# Sequence Changes at the Interface of an Antibody Fv and a DUF2794 Domain-Containing Protein

The target is a DUF2794 domain-containing protein from Alphaproteobacteria, and the binder is an antibody Fv made of a VH and a VL domain.

Target sequence: MSQVSNPKKSRRPLYFTRSELGLILAAYSARVAAGEWRDYALDHLTGSAAFSIFRHTHETPVYVIEKQQRHHKERPQFILRDNKRVLCKATMVQDVINHFDKLPRLISG

Starting binder, each chain numbered sequentially from its first residue: VH: QVQLQQSGTELVMPGASVKMSCKASGYTFTLDYMHWVKQRPGQGLEWIGSIQIGSGKTSHNEKFKGKATLTVDESSSTAYMQLSSLTSEDSAVYFCSRDLYTEPYMAYWGQGTSVTVSS VL: DIVLTQSPAILSVSPGERVSFSCRASQNVLVLLHWYQQRTNESPRLIIKYASQLESGIPSRFSGSGSGTDFTLSINSVESEDIADYYCQQMFDDPLTFGGGTKLELK

Backbone model:
Amino acid sequence: MSQVSNPKKSRRPLYFTRSELGLILAAYSARVAAGEWRDYALDHLTGSAAFSIFRHTHETPVYVIEKQQRHHKERPQFILRDNKRVLCKATMVQDVINHFDKLPRLISG
Amino acid sequence: QVQLQQSGTELVMPGASVKMSCKASGYTFTLDYMHWVKQRPGQGLEWIGSIQIGSGKTSHNEKFKGKATLTVDESSSTAYMQLSSLTSEDSAVYFCSRDLYTEPYMAYWGQGTSVTVSS
Amino acid sequence: DIVLTQSPAILSVSPGERVSFSCRASQNVLVLLHWYQQRTNESPRLIIKYASQLESGIPSRFSGSGSGTDFTLSINSVESEDIADYYCQQMFDDPLTFGGGTKLELK
Repeated sequence: MSQVSNPKKSRRPLYFTRSELGLILAAYSARVAAGEWRDYALDHLTGSAAFSIFRHTHETPVYVIEKQQRHHKERPQFILRDNKRVLCKATMVQDVINHFDKLPRLISG
Repeated sequence: QVQLQQSGTELVMPGASVKMSCKASGYTFTLDYMHWVKQRPGQGLEWIGSIQIGSGKTSHNEKFKGKATLTVDESSSTAYMQLSSLTSEDSAVYFCSRDLYTEPYMAYWGQGTSVTVSS
Repeated sequence: DIVLTQSPAILSVSPGERVSFSCRASQNVLVLLHWYQQRTNESPRLIIKYASQLESGIPSRFSGSGSGTDFTLSINSVESEDIADYYCQQMFDDPLTFGGGTKLELK
């Protein structure tokens, strides 16, 4: 819960690039249109950014897409996880997004 | 819901500079971008560059580096583009367009500013 | 730079006909390809985002398809209000680029 203060050399929050977020949002919007997901949240911290997906309002996220970059000169890593485990790691966000078709569908039409 | 209002028509002499504005209403988020797009009469759309509202960071089409200077006054929600060393090739309509961090596509457009460079 | 090539330059069709607009990218842009309509003396208007997703308020006769390098915009039954220029645009990488446009005419 409470965090240890970083030294004063802390870096700015990590953000998704325009194209990274565009790809995430494109895939998210397709699943919203199918009625599977209802909301998302974006969080930006030093060294990480997170796109959290919610099936129902006021619940814990069912999936999180996380971008991690320890140093600004390193290649970022993208992680798809649920509440329990990492489902996919990749150096390109589209490879994480390709896992969306493998996610369980909870509403059958 | 977001409206972009651009400054009026400019008639200018070759070699001069012109500075045009694009004011946003309802515009509150620092991670959004303002884009500028050129359209010569009867021609297509050409991206000039963009500026991030909160940081002032710019990106330019290489063709327009040195030609177009992009600035933003966040307190007035107004973006500016200055075109320098005008020639007849700069006679065009110039649009501003906004994308949002969470809507990263150019969904909002100003009405355009017409610039005519005459002898 | 990513070059977007639109074909044909001009489409001349009768009302009620189906039309398709082609856009080819010089390199893979995934689904970060958007379509705009521009009527005479108007600003561009977003109609399709992410290659295939209809923008709010755009009639359902418009549709988009494709990913990677080959993209298509379709109007399944052209109406007179659809007379306009149509542009594709990639937002995959800077510099952002537009296609050269396709003019839709009724005749």

Both the complexes and the binding outcomes described here are computed from models of target and binder; none has been measured.

## 1. VH P104T

Relative to the incumbent, here the starting design, P104T in VH is predicted to disfavor complex formation with the target. Residue 104 lies in CDR-H3, where Pro104 packs against target Leu25, a hydrophobic side chain on a helix. In the mutant, Thr104 leaves Leu25 and packs instead on target Arg18, Leu21 and Gly22. The new contacts are more numerous but do not appear to compensate. A plausible reason is that threonine, being more polar than proline, is a poorer match for this largely nonpolar surface. The starting design remains the incumbent.

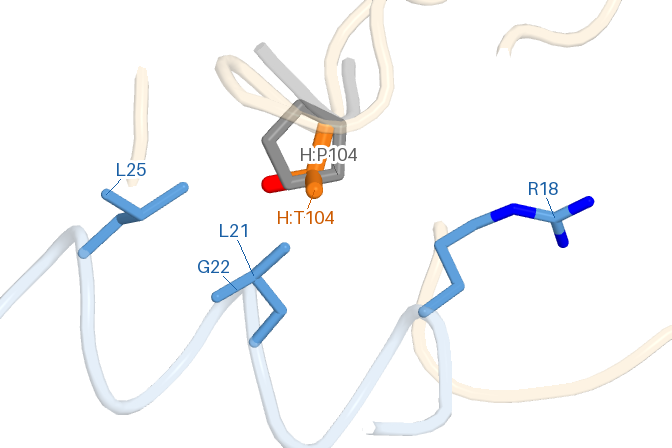
Close-up of VH P104T, with the old side chain in gray, the new one in orange and target residues Arg18, Leu21, Gly22 and Leu25 in blue. The close-ups each come from a single predicted structure, whose polar contacts are dashed; a bond that most other predictions lack is treated as absent in the text.

## 2. VL L30Y

Introduced into the incumbent, L30Y in VL produces a predicted gain in binding to the target. Residue 30 sits in CDR-L1, where Leu30 packs on target Leu23 and Gln94. Tyr30 packs on the same two residues, so the mutation changes the character of the contact and not its location. The larger aromatic side chain probably covers the pair more fully, while its hydroxyl group tolerates the polar neighbor. The gain comes despite a loss elsewhere: VH Tyr101 no longer hydrogen-bonds to the backbone of target Phe16. L30Y is carried forward, and the mutant becomes the incumbent.

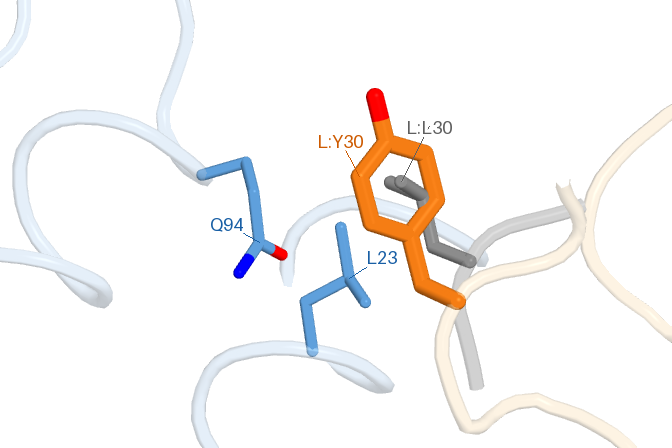
Close-up of VL L30Y beside target residues Leu23 and Gln94.

## 3. VH L31I/Y101D

The double mutation L31I/Y101D in VH is predicted to leave the hold of the binder on the target much looser than in the incumbent. Leu31, in CDR-H1, packs on target Tyr15. Tyr101, in CDR-H3, packs on target Leu21, Leu42 and His44, and also hydrogen-bonds to His44. In the mutant, neither Ile31 nor Asp101 is placed reliably by the model, so their new contacts cannot be read.

The change at 101 is the more drastic in chemical terms, since a small, charged aspartate cannot replace the broad aromatic surface of tyrosine against two leucines. This remains an inference, because the two mutations are made together. Neither is kept.

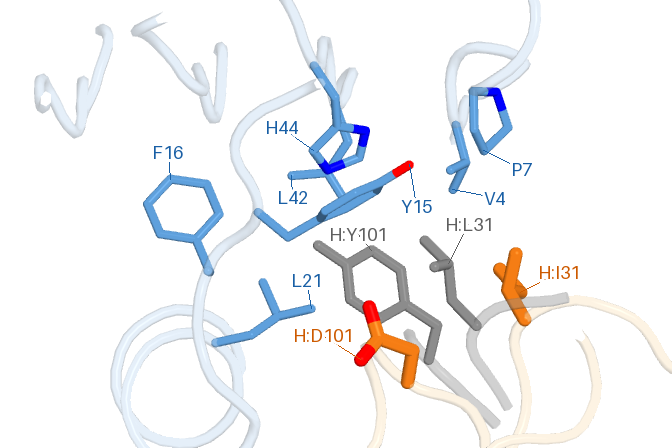
Close-up of VH L31I and Y101D, with the mutant laid onto the incumbent's pose, near target residues Val4, Pro7, Tyr15, Phe16, Leu21, Leu42 and His44.

## 4. VH L31S/Y101I with VL Y50W/L96I

The mutant carrying L31S/Y101I in VH and Y50W/L96I in VL shows reduced predicted binding to the target. In CDR-H1, Ser31 makes no lasting contact with the target, whereas Leu31 packs on target Tyr15. In CDR-H3, Ile101 only grazes target Leu21, Leu25 and Leu42, and the hydrogen bond from Tyr101 to target His44 is gone.

The VL changes are milder. In CDR-L2, Tyr50 packs on target Gly22, Leu25 and Ala26, while Trp50 shifts to Leu25, Ala26 and Ser29. In CDR-L3, residue 96 has only a marginal contact with target Arg18, as leucine or as isoleucine. VL Gln53 gains a hydrogen bond to target Ser29.

The weakened VH contacts offer a likely explanation, since isoleucine is nonpolar but has neither the ring nor the hydroxyl group of tyrosine. The four mutations are not separated, however, so Y50W cannot be judged alone. The incumbent stands.

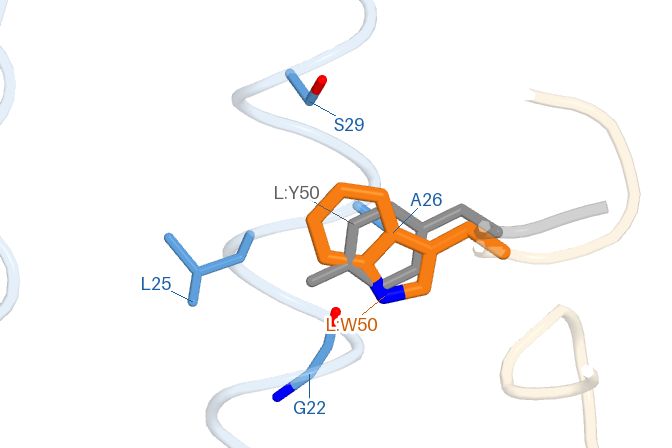
Close-up of VL Y50W beside target residues Gly22, Leu25, Ala26 and Ser29.

## 5. VH D99E with VL F92Y

Given D99E in VH and F92Y in VL, the model expects improved binding. Both residues belong to third CDR loops. Asp99 forms a salt bridge with target Arg18; Glu99 keeps that salt bridge and also packs along the arginine. Phe92 makes only slight contact with target Ser19, whereas Tyr92 packs on it. VL Met91 also begins to pack on Arg18.

Glutamate retains the negative charge that complements Arg18, and its longer side chain may allow the additional packing. How much of the gain belongs to each mutation is not resolved. Both are carried forward in the new incumbent.

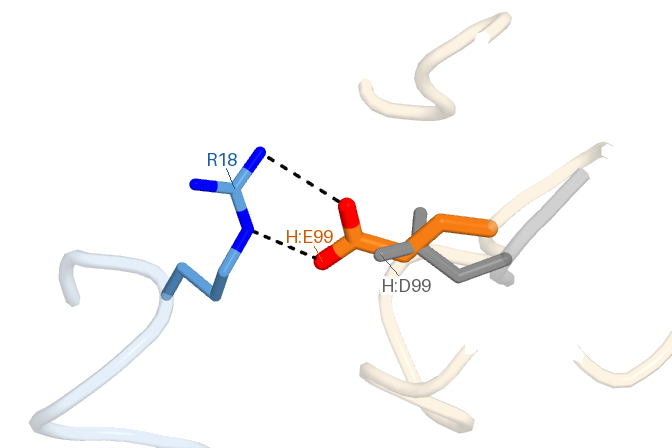
Close-up of VH D99E beside target residue Arg18.

## 6. VH T30P/L31I with VL D93S/P95V

If T30P/L31I in VH and D93S/P95V in VL are engineered into this binder, the target is expected to find it a tighter partner. Three of the four positions contribute little direct contact. VH residue 30, in CDR-H1, has no lasting contact with the target before or after the change, and the same is true of VL residue 95 in CDR-L3. VL Ser93 makes a slight contact with target Arg18 where Asp93 has none.

At VH 31, isoleucine packs on target Tyr15 just as leucine does. The clearest difference lies at a residue that is not mutated: VH Tyr101 now also packs on Tyr15 and hydrogen-bonds to the backbone of target Phe16. These added contacts may account for the gain, but the contacts do not show which mutation brings them about. All four are carried forward.

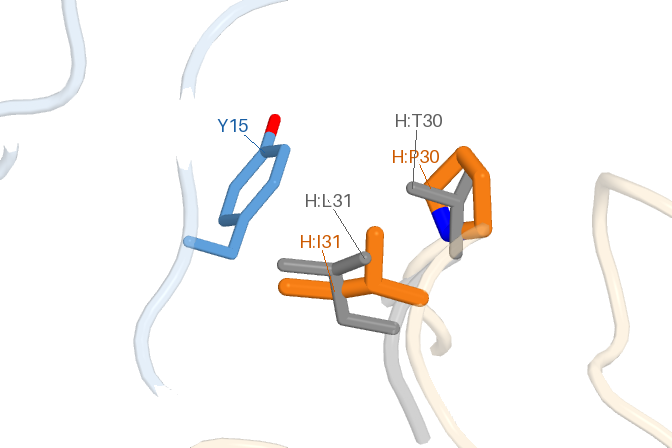
Close-up of VH T30P and L31I beside target residue Tyr15.

## 7. VL Q53R

Relative to the incumbent, Q53R in VL seems to leave predicted complex formation with the target essentially unaffected. In CDR-L2, Gln53 hydrogen-bonds to the backbone of target Ala26. Arg53 gives up that bond and packs on target Ser29 and Ala30, further along the helical surface. One kind of contact appears to offset the other, which suggests that this position tolerates a longer, positively charged side chain. With no clear advantage, the mutation is not adopted.

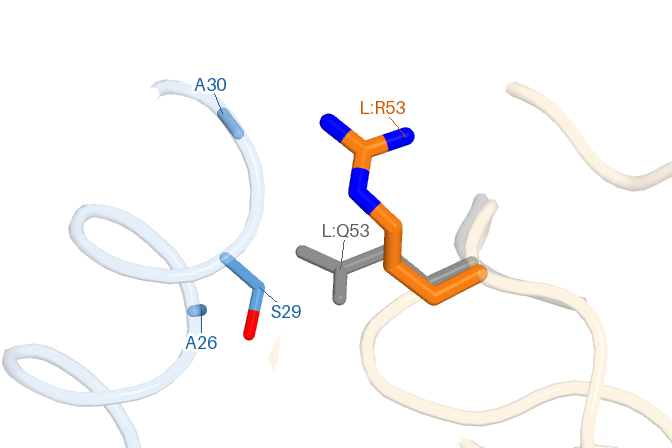
Close-up of VL Q53R beside target residues Ala26, Ser29 and Ala30.

## 8. VH Q52E/I53V with VL Y30S/Y92P

Introduced into the incumbent, Q52E/I53V in VH together with Y30S/Y92P in VL produces a predicted loss in binding to the target. In CDR-H2, Glu52 forms a salt bridge with target Arg12, a contact that Gln52 lacks, while residue 53 stays without lasting contact as isoleucine or valine.

The VL mutations remove more. Tyr30 packs on target Leu23 and Gln94, but Ser30 only brushes them. Tyr92 packs on target Ser19 and hydrogen-bonds to Gln94, whereas Pro92 keeps only a slight contact with Ser19. The likely reason is the loss of two aromatic side chains, which the new salt bridge does not offset. The separate effects remain unknown, and the incumbent is retained.

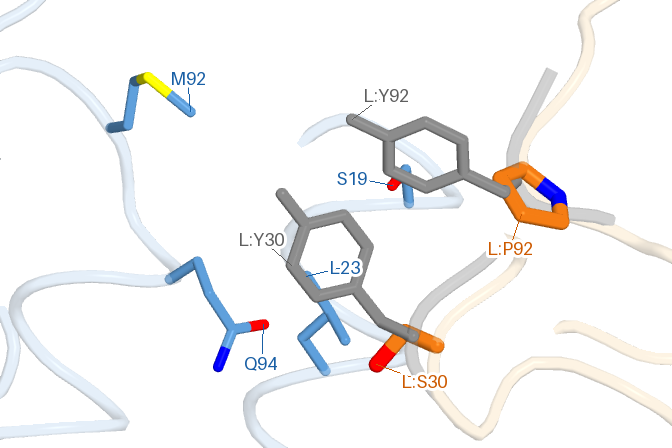
Close-up of VL Y30S and Y92P beside target residues Ser19, Leu23, Met92 and Gln94.

## 9. VH E99I/P104I with VL Y92F/D94P

The combination of E99I/P104I in VH and Y92F/D94P in VL is predicted to leave the hold of the binder on the target far looser than in the incumbent. Glu99 packs on and forms a salt bridge with target Arg18; Ile99 makes no lasting contact. Ile104 packs on target Arg18 and Gly22, not on Leu25 as Pro104 does.

In VL, Phe92 still packs on target Ser19 but loses the hydrogen bond to Gln94. Residue 94 grazes Arg18 both as aspartate and as proline, and the backbone of Ser93 gains a hydrogen bond to Arg18. Elsewhere, VH Ile31 and Tyr101 lose their packing on target Tyr15, and Tyr101 loses its bond to the backbone of Phe16.

An uncharged isoleucine cannot pair with Arg18, which probably contributes to the large loss, although four mutations share it. None is adopted.

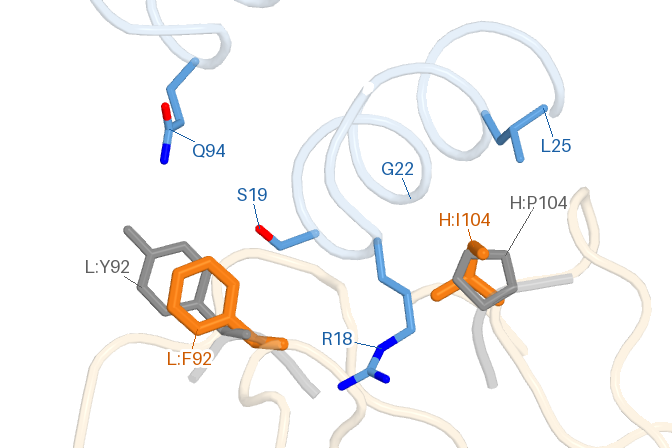
Close-up of VH P104I and VL Y92F beside target residues Arg18, Ser19, Gly22, Leu25 and Gln94.

## 10. VH P104L with VL V31A

The mutant with P104L in VH and V31A in VL shows strongly reduced predicted binding to the target. Pro104 packs on target Leu25, and Val31, in CDR-L1, lightly touches target Leu23 and Ala26. Neither Leu104 nor Ala31 is positioned reliably in the model, so the contacts do not explain the result. Leucine is itself hydrophobic, which suggests that nonpolar character alone is not enough at VH 104. The share of V31A is unknown, and the incumbent is unchanged.

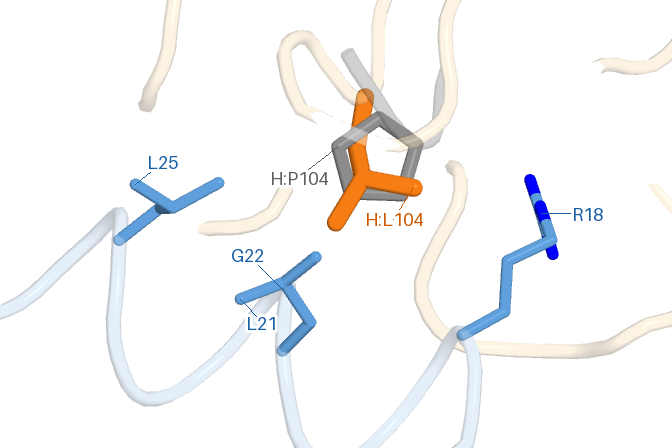
Close-up of VH P104L beside target residues Arg18, Leu21, Gly22 and Leu25.

## 11. VH I31V

Given I31V in VH, the model expects binding that is nearly unaltered. Ile31 packs on target Tyr15, and Val31 does the same. The two side chains are both branched and nonpolar and differ little in size, which is consistent with the small effect. The incumbent keeps Ile31.

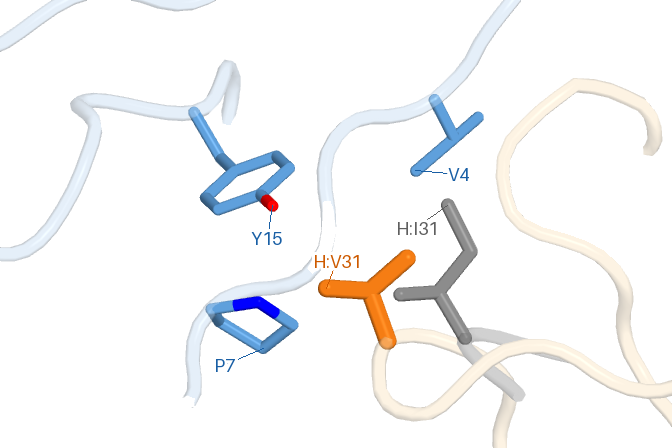
Close-up of VH I31V beside target residues Val4, Pro7 and Tyr15.

## 12. VH Y33H

If Y33H in VH is engineered into this binder, the target is expected to find it a largely unchanged partner. Tyr33, in CDR-H1, makes only a slight contact with target Arg18, and His33 does likewise. A residue with so small a part in the interface probably has little to lose on substitution. The mutation is not carried forward.

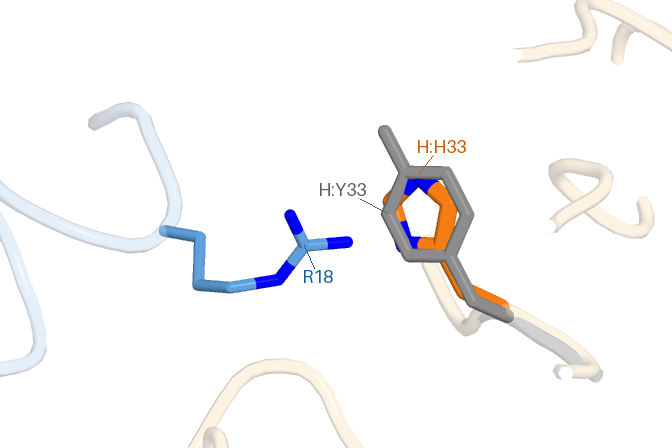
Close-up of VH Y33H beside target residue Arg18.

## 13. VH Y101R with VL V31T

Relative to the incumbent, Y101R in VH with V31T in VL seems to disfavor predicted complex formation with the target by a wide margin. Tyr101 packs on target Tyr15, Leu21, Leu42 and His44, and hydrogen-bonds to His44 and to the backbone of Phe16. Arg101 merely grazes target Met1. Thr31 in VL keeps a slight touch on Ala26 but loses the one on Leu23.

New packing appears from VH Thr102 on target Tyr40, and from VL Tyr50 and Gln53 on Ser29. Against this, VH Ile31 no longer packs on Tyr15, VH Glu99 no longer packs on Arg18, and VL Leu32 no longer packs on Ser19. A charged arginine is probably a poor substitute for tyrosine in this mostly nonpolar setting, though V31T may also contribute. The incumbent stands.

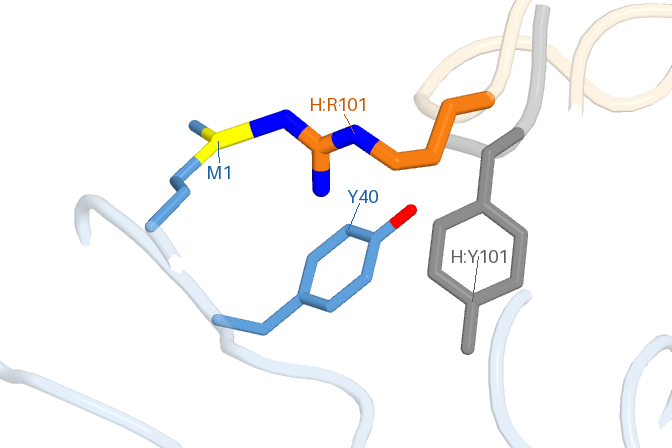
Close-up of VH Y101R, with the incumbent binder laid onto the mutant's pose, near target residues Met1 and Tyr40.

## 14. VL Y92F

Introduced into the incumbent, Y92F in VL produces little or no predicted net change in binding to the target. Phe92 still packs on target Ser19, but without a hydroxyl group it loses the hydrogen bond to target Gln94. That bond therefore appears to add little, and the aromatic ring seems sufficient. Tyr92 stays in the incumbent.

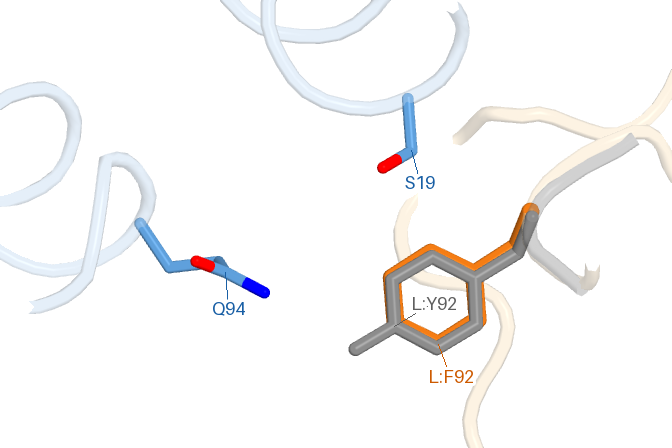
Close-up of VL Y92F beside target residues Ser19 and Gln94.

## 15. VH E99G

The mutation E99G in VH is predicted to leave the hold of the binder on the target far looser than in the incumbent. Glu99 packs on target Arg18 and forms a salt bridge with it; Gly99, which has no side chain to offer, makes no lasting contact. The surroundings shift as well: VH Pro104 moves its packing from target Leu25 to Arg18, and VL Met91 loses its packing on Arg18. As this is a single mutation, the large predicted loss can be assigned to position 99, most likely through the missing negative charge. The mutation is rejected.

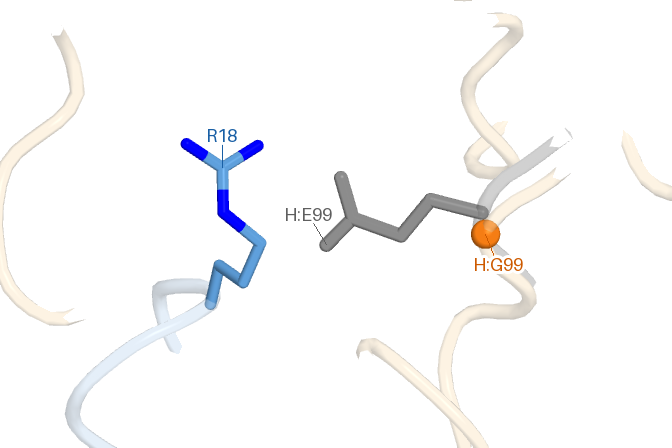
Close-up of VH E99G beside target residue Arg18.

## The final design and what the target favors

The best design overall is the incumbent formed in the sixth trial. It carries T30P/L31I/D99E in VH and L30Y/F92Y/D93S/P95V in VL, and its predicted binding is far better than that of the starting design.

Final binder: VH: QVQLQQSGTELVMPGASVKMSCKASGYTFPIDYMHWVKQRPGQGLEWIGSIQIGSGKTSHNEKFKGKATLTVDESSSTAYMQLSSLTSEDSAVYFCSRELYTEPYMAYWGQGTSVTVSS VL: DIVLTQSPAILSVSPGERVSFSCRASQNVYVLLHWYQQRTNESPRLIIKYASQLESGIPSRFSGSGSGTDFTLSINSVESEDIADYYCQQMYSDVLTFGGGTKLELK

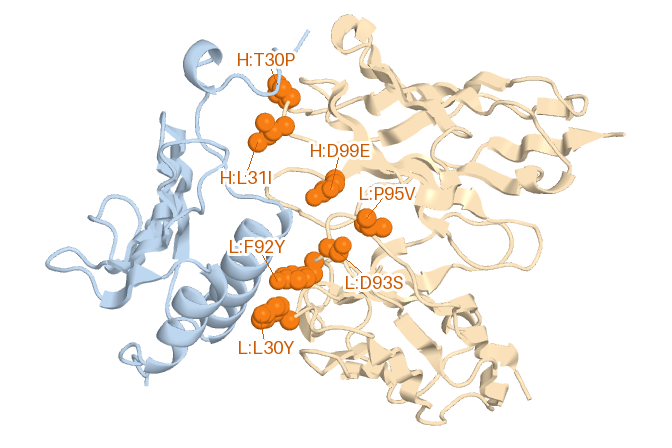
The whole final complex, with the target in pale blue, the binder in pale orange and the side chains that differ from the start as orange spheres.

The target presents a mostly nonpolar helical surface, with Arg18 at one side and Tyr15, Leu42 and His44 nearby. For Arg18, the predictions favor a negatively charged residue at VH 99. Glutamate is present in the best design, and its replacement by glycine alone is costly.

At VH 101 they favor tyrosine, which combines aromatic packing with hydrogen bonding. Aspartate, isoleucine and arginine all accompany losses, although always alongside other mutations. At VH 104 they favor proline: threonine alone is worse, and isoleucine and leucine occur only in weaker combinations. VH 31 suits a branched, nonpolar side chain against Tyr15, with isoleucine and valine nearly equivalent.

In VL, tyrosine at position 30 is favored over leucine against Leu23 and Gln94. An aromatic residue suits position 92, where the hydroxyl group seems optional. Position 53 accepts glutamine or arginine. Tyr50 and Leu32 also pack on the helical surface, but Tyr50 is varied only within a combination and Leu32 not at all, so their importance remains open.

The predictions thus advise against removing the charge at VH 99, and suggest caution in replacing the tyrosine at VH 101, the proline at VH 104 or the aromatic residues at VL 30 and 92.